# A nanobody against a TusA family sulfurtransferase

A tryptophan on a helix, with a large ring for a partner to lie against, is the landmark of this site on a TusA family sulfurtransferase from Sporomusaceae. The binder is a nanobody of 125 residues. All structures and effects described here come from computation, and none from experiment.

Target sequence: MKRLDMRGLSCPIPLMKTKEAMDAGAVELEVVVDEPAAWENISKLAISQGWQWVCSAGEGEWTLTLRKNA

Starting nanobody: DVQLVESGGGLVQPGGSLRLSCAASGRTISDDVVGWFRQAPGKEREFVVAIYKGGGIYDAVSLEGRFTISRDNAKNTVYLQINSLRPEDTAVYYCASSVRDDPKPRFRPEDFDYWGQGTLVTVSS

Folding the sequences together gives this model.
């Protein structure tokens, strides 16, 4: 699993980095963000690419686990 | 009329497991965001977990992964599996649904349109 720590980075950077990892052949990603818009956009990306998403909400941050489906 | 009915609550010992059900009538909830909340005695209603259209899951990290949500669209029912039960899990558990299905944070009671009456889970100390 590849982990992307995107805290402190503004949209659209967390989305762009997530897409780059998907395109590079990742099948499972863990992405940490600190803006609600970032996880919303990454979730939409996951849906559009046929990936499953799980978002765990903490204090001021969100951790997304993304898994490529068949 | 839209109705959500929770079931599966009861008295359990610490370390046990329960599976709660939320059966819907009057509306198909397969496309809804469906969430579980709980309210312990003397506390505010607390968000537990939600499942989104397509199976996306939004949960609270403080619950340490002990709560697993699933959906059976053929039965118009959502489940909450609670594992490794602790006395602090004692609460009335509520099911709620939102007709809006976009992947935005839905963790406040006002984010949800329909509510069940709750099912009591008691974990003995």
């Amino acid at each position: 699993m590849k982990r992307l720590d995107m805290r402190g980075l503004s949209c659209p950077i967390p989305l762009m980095k997530t897409k780059e990892a998907m395109d590079a052949g990742a099948v499972e990603l863990e992405v940490v963000v600190d803006e609600p818009a970032a996880w919303e956009n990454i979730s939409k990306l996951a849906i559009s690419q046929g990936w499953q998403w799980v978002c765990s909400a903490g204090e001021g941050e969100w951790t997304l686990t993304l898994r490529k489906n068949a | 009329d839209v109705q959500l009915v929770e079931s599966g609550g009861g008295l359990v010992q610490p370390g046990g497991s329960l599976r709660l059900s939320c059966a819907a009538s009057g509306r198909t909830i397969s496309d809804d965001v469906v969430g579980w909340f709980r309210q312990a005695p003397g506390k505010e209603r607390e968000f537990v977990v939600a499942i989104y259209k397509g199976g996306g899951i939004y949960d609270a990290v403080s619950l340490e992964g002990r709560f697993t949500i699933s959906r059976d669209n053929a039965k118009n029912t959502v489940y909450l599996q609670i594992n490794s039960l602790r006395p602090e899990d004692t609460a009335v558990y509520y099911c709620a649904s939102s007709v809006r299905d976009d992947p935005k944070p839905r963790f406040r009671p006002e984010d949800f349109d329909y509510w069940g009456q709750g099912t009591l889970v008691t974990v003995s100390s």

Numbering is sequential along each chain, without an antibody scheme. Target residues are always marked as such, and all others are the binder's.

The landmark is target Trp39. At the start, the binder's CDR2 loop pairs with the target strand around Cys55 through backbone hydrogen bonds, while CDR3 rests on the helix bearing Trp39. Each step mutates the running best and is compared with it.

## Step 1: valine in place of Pro105

Problem: What happens when this CDR3 proline loses its ring?

Solution: The mutation is predicted to be advantageous, and Val105 enters the running best. Pro105 lies against target Trp39 and Glu40, whereas valine makes no lasting contact. Instead, Pro103 leaves target Ser43 for those two residues, and Arg106 forms a salt bridge with target Glu40. A freer backbone may let the loop resettle.

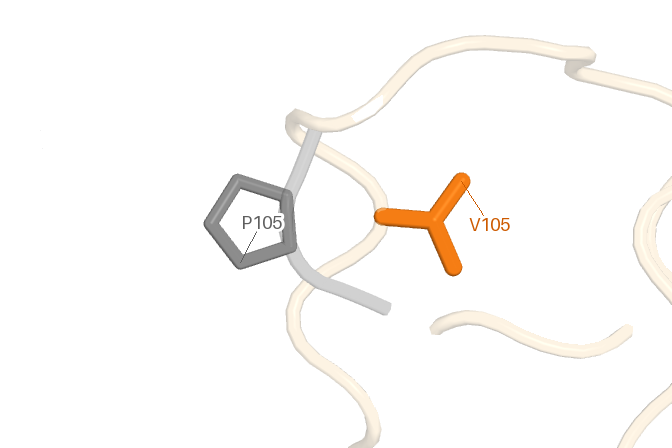
Valine in place of Pro105, with the old binder overlaid on the new pose, old side chain gray and new orange; target residues, blue elsewhere, are too distant to draw. Each close-up shows one of several predicted models, with close polar atoms joined by dashes; the text goes by what most predictions agree on, which may be fewer bonds.

## Step 2: leucine in place of Ile57 and Tyr58, proline in place of Val105

Problem: How do two CDR2 leucines fare with the proline restored?

Solution: Predicted affinity falls sharply. Ile57 normally pairs with the target backbone at Trp53 and Cys55 and touches target Val54. Tyr58 packs against target Trp39, Cys55, Ala57 and Trp62, hydrogen-bonding to the last. The variant has no reliable pose, and the mutations' effects cannot be separated.

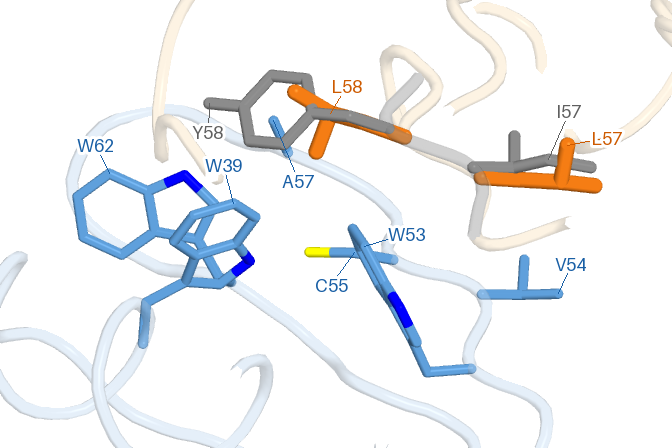
Leucine in place of Ile57 and Tyr58, with target Trp39, Val54 and Trp62.

## Step 3: leucine in place of Ile57, Tyr58 and Val99

Problem: What if the same pair comes with a third leucine, in CDR3?

Solution: The predicted effect is strongly negative. Leu57 keeps isoleucine's contacts, but Leu58 reaches only target Cys55, and position 99 stays off the interface. Val105 gains contacts with target Trp39 and Glu40 while Arg106 loses its salt bridge. The missing aromatic ring may contribute.

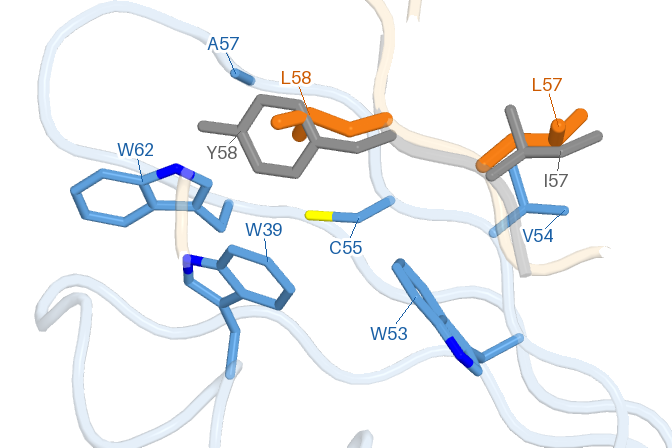
Leucine in place of Ile57 and Tyr58, near target Trp53, Cys55 and Trp62.

## Step 4: leucine in place of Ile57 and Tyr58, tyrosine in place of Asp59

Problem: How does the strand pairing respond to three adjacent mutations?

Solution: Computed binding goes down. The backbone hydrogen bonds survive, but Leu58 loses target Ala57 and Trp62. Tyr59 trades aspartate's hydrogen bond and packing with target Ser56 for contact with target Val54. Backbone pairing alone is apparently insufficient.

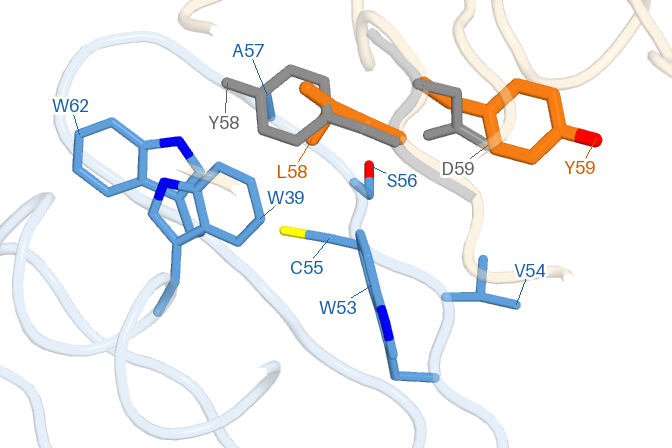
Leucine in place of Tyr58 and tyrosine in place of Asp59, with target Val54, Ser56 and Trp62.

## Step 5: leucine in place of Gly56, asparagine in place of Arg106

Problem: What follows from enlarging a CDR2 glycine and removing a CDR3 charge?

Solution: The pair is predicted to be very damaging, and no dependable pose emerges. Gly56 only grazes target Gln52 and Trp53, while Arg106 supplies the salt bridge to target Glu40. Crowding, the lost charge or both could be responsible.

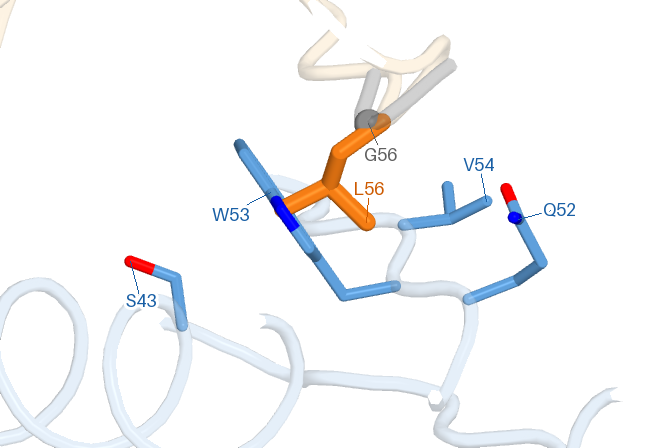
Leucine in place of Gly56, overlaid on the earlier pose by target Gln52 and Trp53.

## Step 6: histidine in place of Tyr52, phenylalanine in place of Tyr58, glycine in place of Lys104

Problem: What do other rings in CDR2 do alongside a CDR3 glycine?

Solution: Predicted affinity falls steeply, with the pose left uncertain. Histidine offers less surface than Tyr52 presents to target Trp53, and phenylalanine lacks the hydroxyl that Tyr58 can offer target Trp62. Lys104 merely brushes target Glu40, though glycine could loosen its loop. No single cause is isolated.

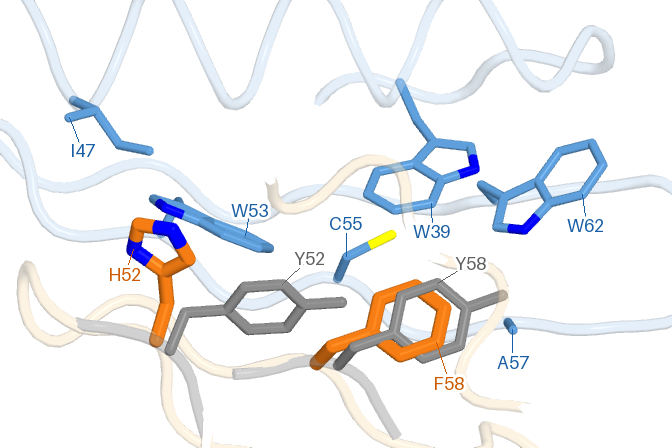
Histidine in place of Tyr52 and phenylalanine in place of Tyr58, with target Trp39, Trp53 and Trp62.

## Step 7: leucine in place of Ile57

Problem: Does it matter where this CDR2 side chain branches?

Solution: Computed binding goes down greatly, and the complex cannot be modelled with confidence. Isoleucine branches next to the backbone, which favors strand geometry and may support pairing with target Trp53 and Cys55. Leu57 keeps those bonds in steps 3 and 4, however, so contacts do not fully explain the loss.

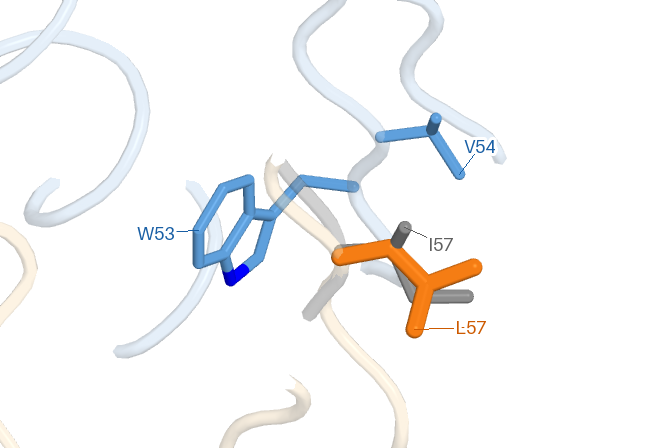
Leucine in place of Ile57, beside target Trp53 and Val54.

## Step 8: leucine in place of Ile57, phenylalanine in place of Pro103

Problem: How does Leu57 fare with an aromatic ring in CDR3?

Solution: The predicted effect is heavily negative. Leu57 retains the strand contacts. Pro103 touches target Trp39, Glu40 and Lys44, whereas Phe103 lies against target Lys44, Ile47 and Trp53. Since Leu57 alone is so costly, this says little about phenylalanine.

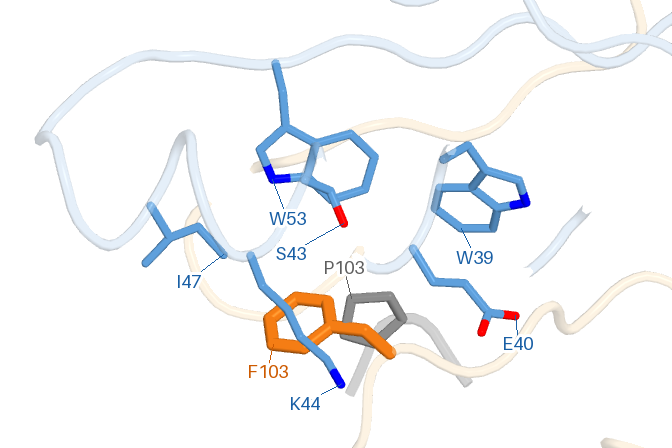
Phenylalanine in place of Pro103, among target Trp39, Lys44, Ile47 and Trp53.

## Step 9: leucine in place of Tyr58

Problem: What does this CDR2 mutation do by itself?

Solution: It is predicted to be severely damaging. Leucine still touches target Trp39 and Cys55 but loses target Ala57 and Trp62, including the hydrogen bond. Pro103 also slips off target Trp39. Tyrosine's reach and polar tip probably suit the space between these tryptophans.

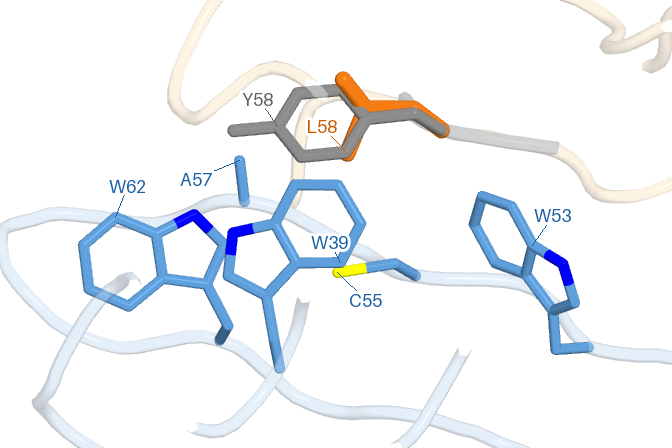
Leucine in place of Tyr58, with target Trp39, Ala57 and Trp62.

## Step 10: tyrosine in place of Asp59

Problem: What does swapping this CDR2 acid for a ring do alone?

Solution: The mutation is predicted to be tolerated, with little change, and is not kept. Backbone bonds to target Cys55 and Ala57 persist. Packing on target Val54 replaces the contacts with target Ser56, and Pro103 leaves target Glu40. Gains and losses seem to cancel.

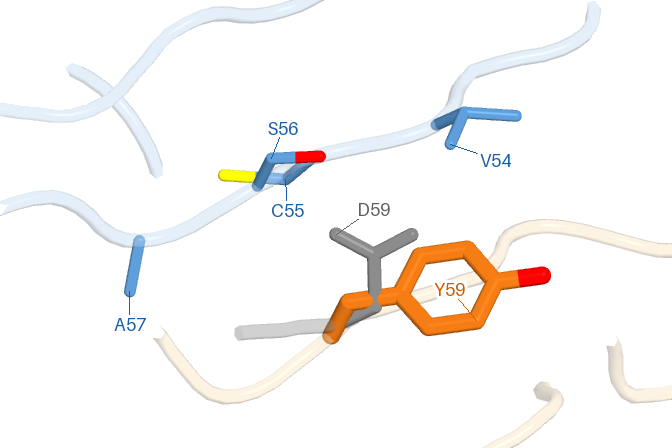
Tyrosine in place of Asp59, along target Val54 to Ala57.

## Step 11: leucine in place of Ile57, tyrosine in place of Asp102, lysine in place of Pro103

Problem: What happens when Leu57 accompanies a less acidic CDR3?

Solution: Predicted affinity falls a long way, and no trustworthy pose results. Asp102 has no steady contact to lose, while Pro103 normally lies on the target helix. Leu57 could account for the drop alone, leaving the CDR3 mutations unjudged.

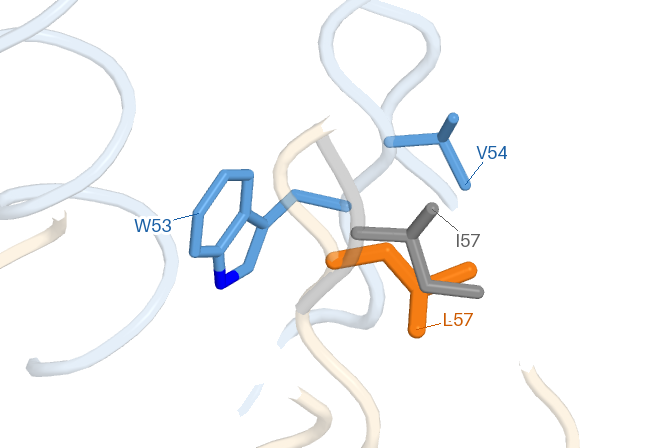
Leucine in place of Ile57, with target Trp53 and Val54.

## Step 12: asparagine in place of Gly54

Problem: What does a small polar side chain do at this CDR2 position?

Solution: The predicted effect is negative. Glycine's backbone hydrogen bond to target Gln52 gives way to asparagine packing on target Ile47. Val105 picks up target Pro36, but the Arg106 salt bridge disappears. An amide may be a poor match for nonpolar isoleucine.

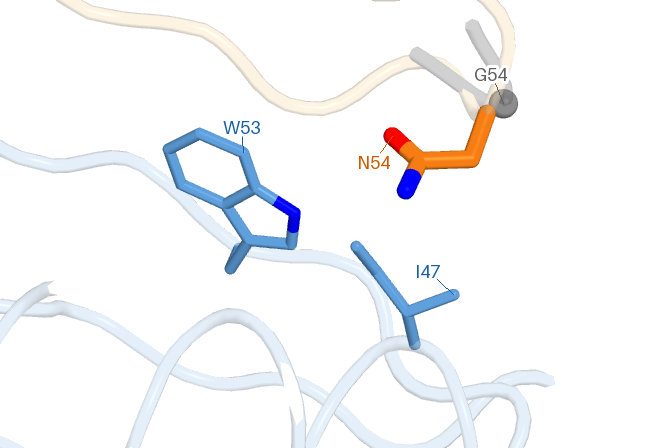
Asparagine in place of Gly54, near target Ile47 and Trp53.

## Step 13: aspartate in place of Tyr52

Problem: How does a short acid compare with this CDR2 ring?

Solution: Computed binding goes down drastically, with no credible pose. Tyr52 packs against target Trp53, and a small charged group is presumably a poor partner for that broad aromatic surface.

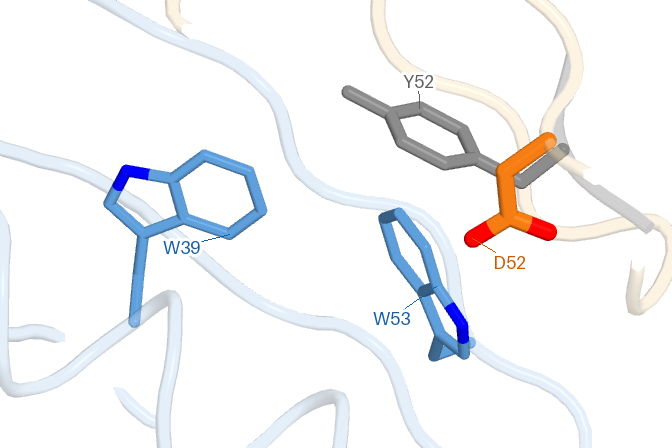
Aspartate in place of Tyr52, overlaid on the earlier pose with target Trp39 and Trp53.

## Step 14: serine in place of Gly55

Problem: What follows from so small an addition to CDR2?

Solution: Serine is predicted to be highly damaging. Like glycine, it only skims target Gln52 and Trp53, although Arg106 loses its salt bridge. The local contacts do not explain the drop; the loop may need a backbone shape that glycine adopts most easily.

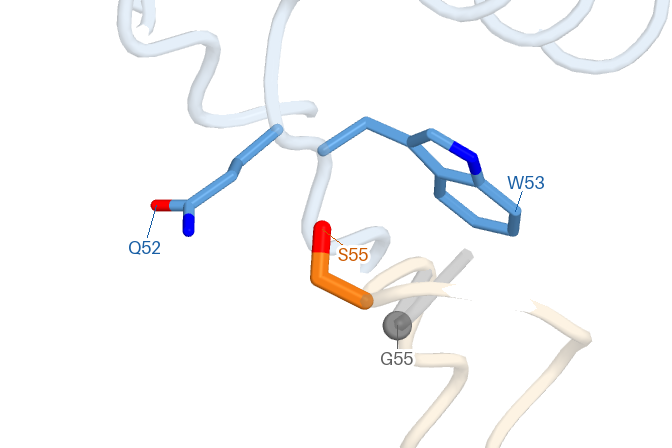
Serine in place of Gly55, by target Gln52 and Trp53.

## Step 15: phenylalanine in place of Gly55

Problem: What about a large hydrophobic group at the same position?

Solution: Predicted affinity falls sharply, and the pose is unresolved. Because small and large replacements both fare badly, the likely need beside target Gln52 and Trp53 is for glycine itself.

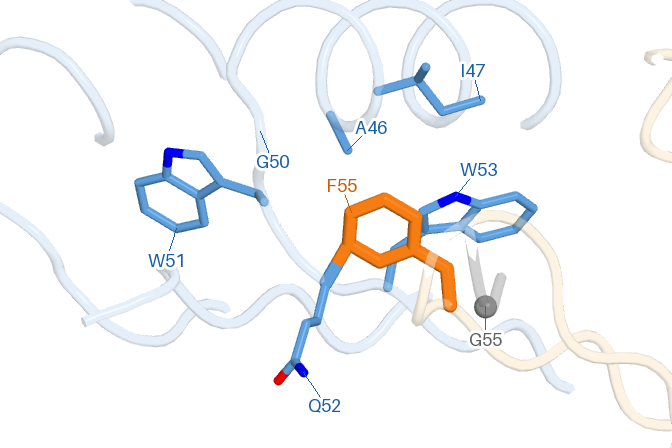
Phenylalanine in place of Gly55, with target Ile47, Gln52 and Trp53.

## Step 16: isoleucine in place of Asp102, phenylalanine in place of Pro103, methionine in place of Val105

Problem: How does a more hydrophobic CDR3 fare?

Solution: The predicted effect is positive, and all three mutations join the running best. Ile102 just reaches target Trp39. Phe103 covers target Trp39 and Glu40, without proline's contact with target Lys44. Met105 extends to target Gly60 and Trp62, where valine has no steady partner.

Meanwhile, Tyr58 loses its hydrogen bond, and Asp59 loses its packing on target Ser56 and backbone bond to target Ala57. New nonpolar packing plausibly outweighs this, though no one mutation can take the credit.

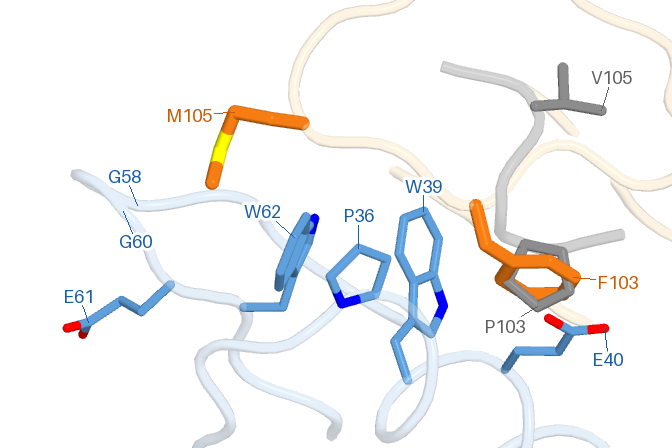
Phenylalanine in place of Pro103 and methionine in place of Val105, the old binder overlaid on the new pose, with target Trp39, Glu40 and Trp62.

## Step 17: tyrosine in place of Asp59, leucine in place of Val99

Problem: How do these previously tried mutations behave with the new CDR3?

Solution: Computed binding goes up, and both are carried forward. Tyr59 keeps the backbone bond to target Cys55 and adds packing on target Val54, while Tyr58 regains its hydrogen bond to target Trp62. Aspartate may have less to lose here than in step 10. Leu99, like valine, makes no steady contact, but an indirect contribution remains possible.

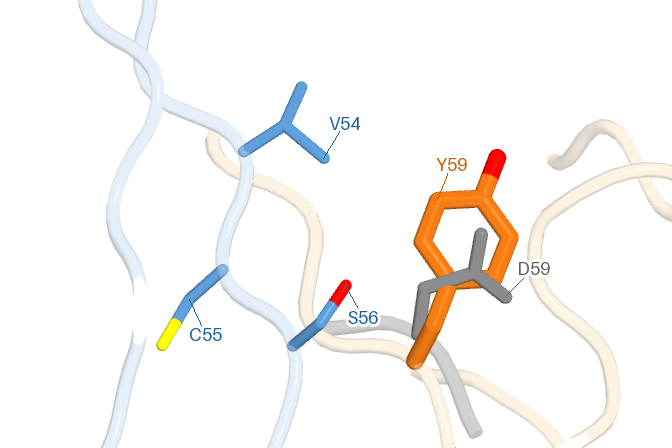
Tyrosine in place of Asp59, with target Val54, Cys55 and Ser56.

## Step 18: proline in place of Met105

Problem: What does the original residue do in this remodelled CDR3?

Solution: Predicted affinity falls. Methionine touches target Gly60, Glu61 and Trp62; proline keeps only the last and adds target Pro36. Phe103 gains target Ser43, Lys44 and Trp53, apparently without compensating. As in step 1, proline may constrain the loop unfavorably.

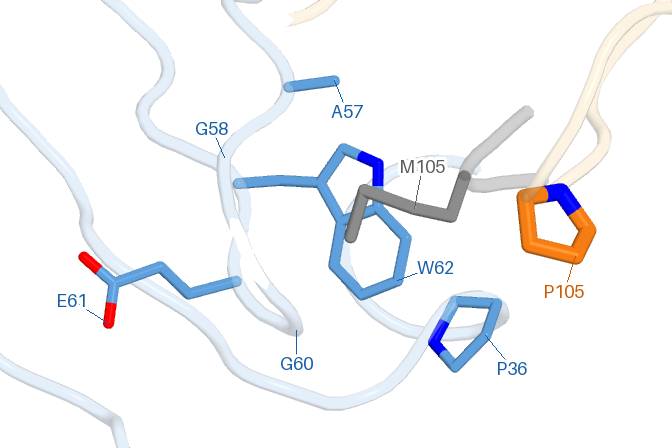
Proline in place of Met105, with target Pro36, Gly60, Glu61 and Trp62.

## Step 19: tryptophan in place of Tyr52, asparagine in place of Gly54

Problem: What happens when both CDR2 residues grow?

Solution: The pair is predicted to be very damaging. Trp52 still meets target Trp53, and Asn54 packs against target Ile47, which glycine only grazes. Tyr58 loses its hydrogen bond and Met105 leaves target Glu61, suggesting a shifted fit. Asn54 is already unfavorable in step 12, so tryptophan's share is unclear.

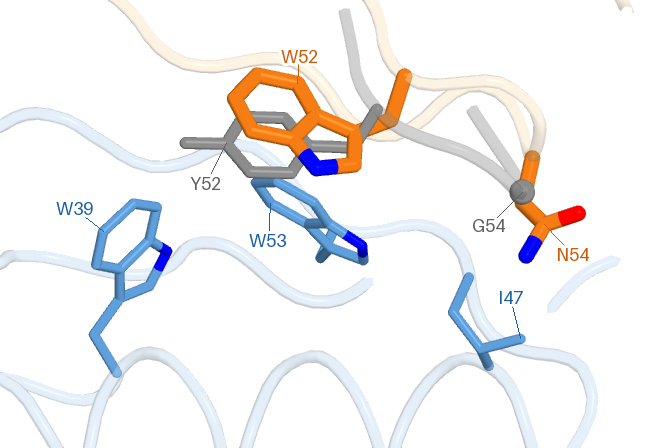
Tryptophan in place of Tyr52 and asparagine in place of Gly54, with target Trp39, Ile47 and Trp53.

## What the predictions favor

The best design overall comes from step 17 and carries Tyr59, Leu99, Ile102, Phe103 and Met105. Its predicted binding is far better than the starting design's, and its interface is modelled with confidence.

Final nanobody: DVQLVESGGGLVQPGGSLRLSCAASGRTISDDVVGWFRQAPGKEREFVVAIYKGGGIYYAVSLEGRFTISRDNAKNTVYLQINSLRPEDTAVYYCASSLRDIFKMRFRPEDFDYWGQGTLVTVSS

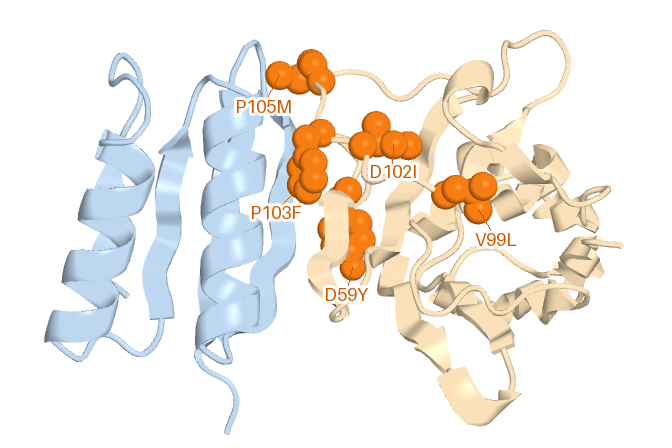
The final complex, target pale blue and binder pale orange, with side chains that differ from the start as orange spheres.

In CDR2, the predictions favor backbone pairing with target Trp53 and Cys55, supported by beta-branched Ile57. They favor Tyr52 against target Trp53, and Tyr58 spanning target Trp39 and Trp62 with a hydrogen bond to the latter. Position 59 accepts aspartate or tyrosine, which adds packing on target Val54. Nearby, framework Val61 touches target Ala57.

In CDR3, they favor hydrophobic cover for those two tryptophans: Phe103 and the unchanged Phe107 on target Trp39, and long, flexible Met105 on target Trp62. The Arg106 salt bridge is absent from the final interface, so it appears dispensable there.

The predictions argue against leucine at 57 or 58, aspartate at 52 and proline at 105. They also favor keeping Gly54 and Gly55, whose backbones each hydrogen-bond to target Gln52 in some models and where every side chain tried lowers computed binding.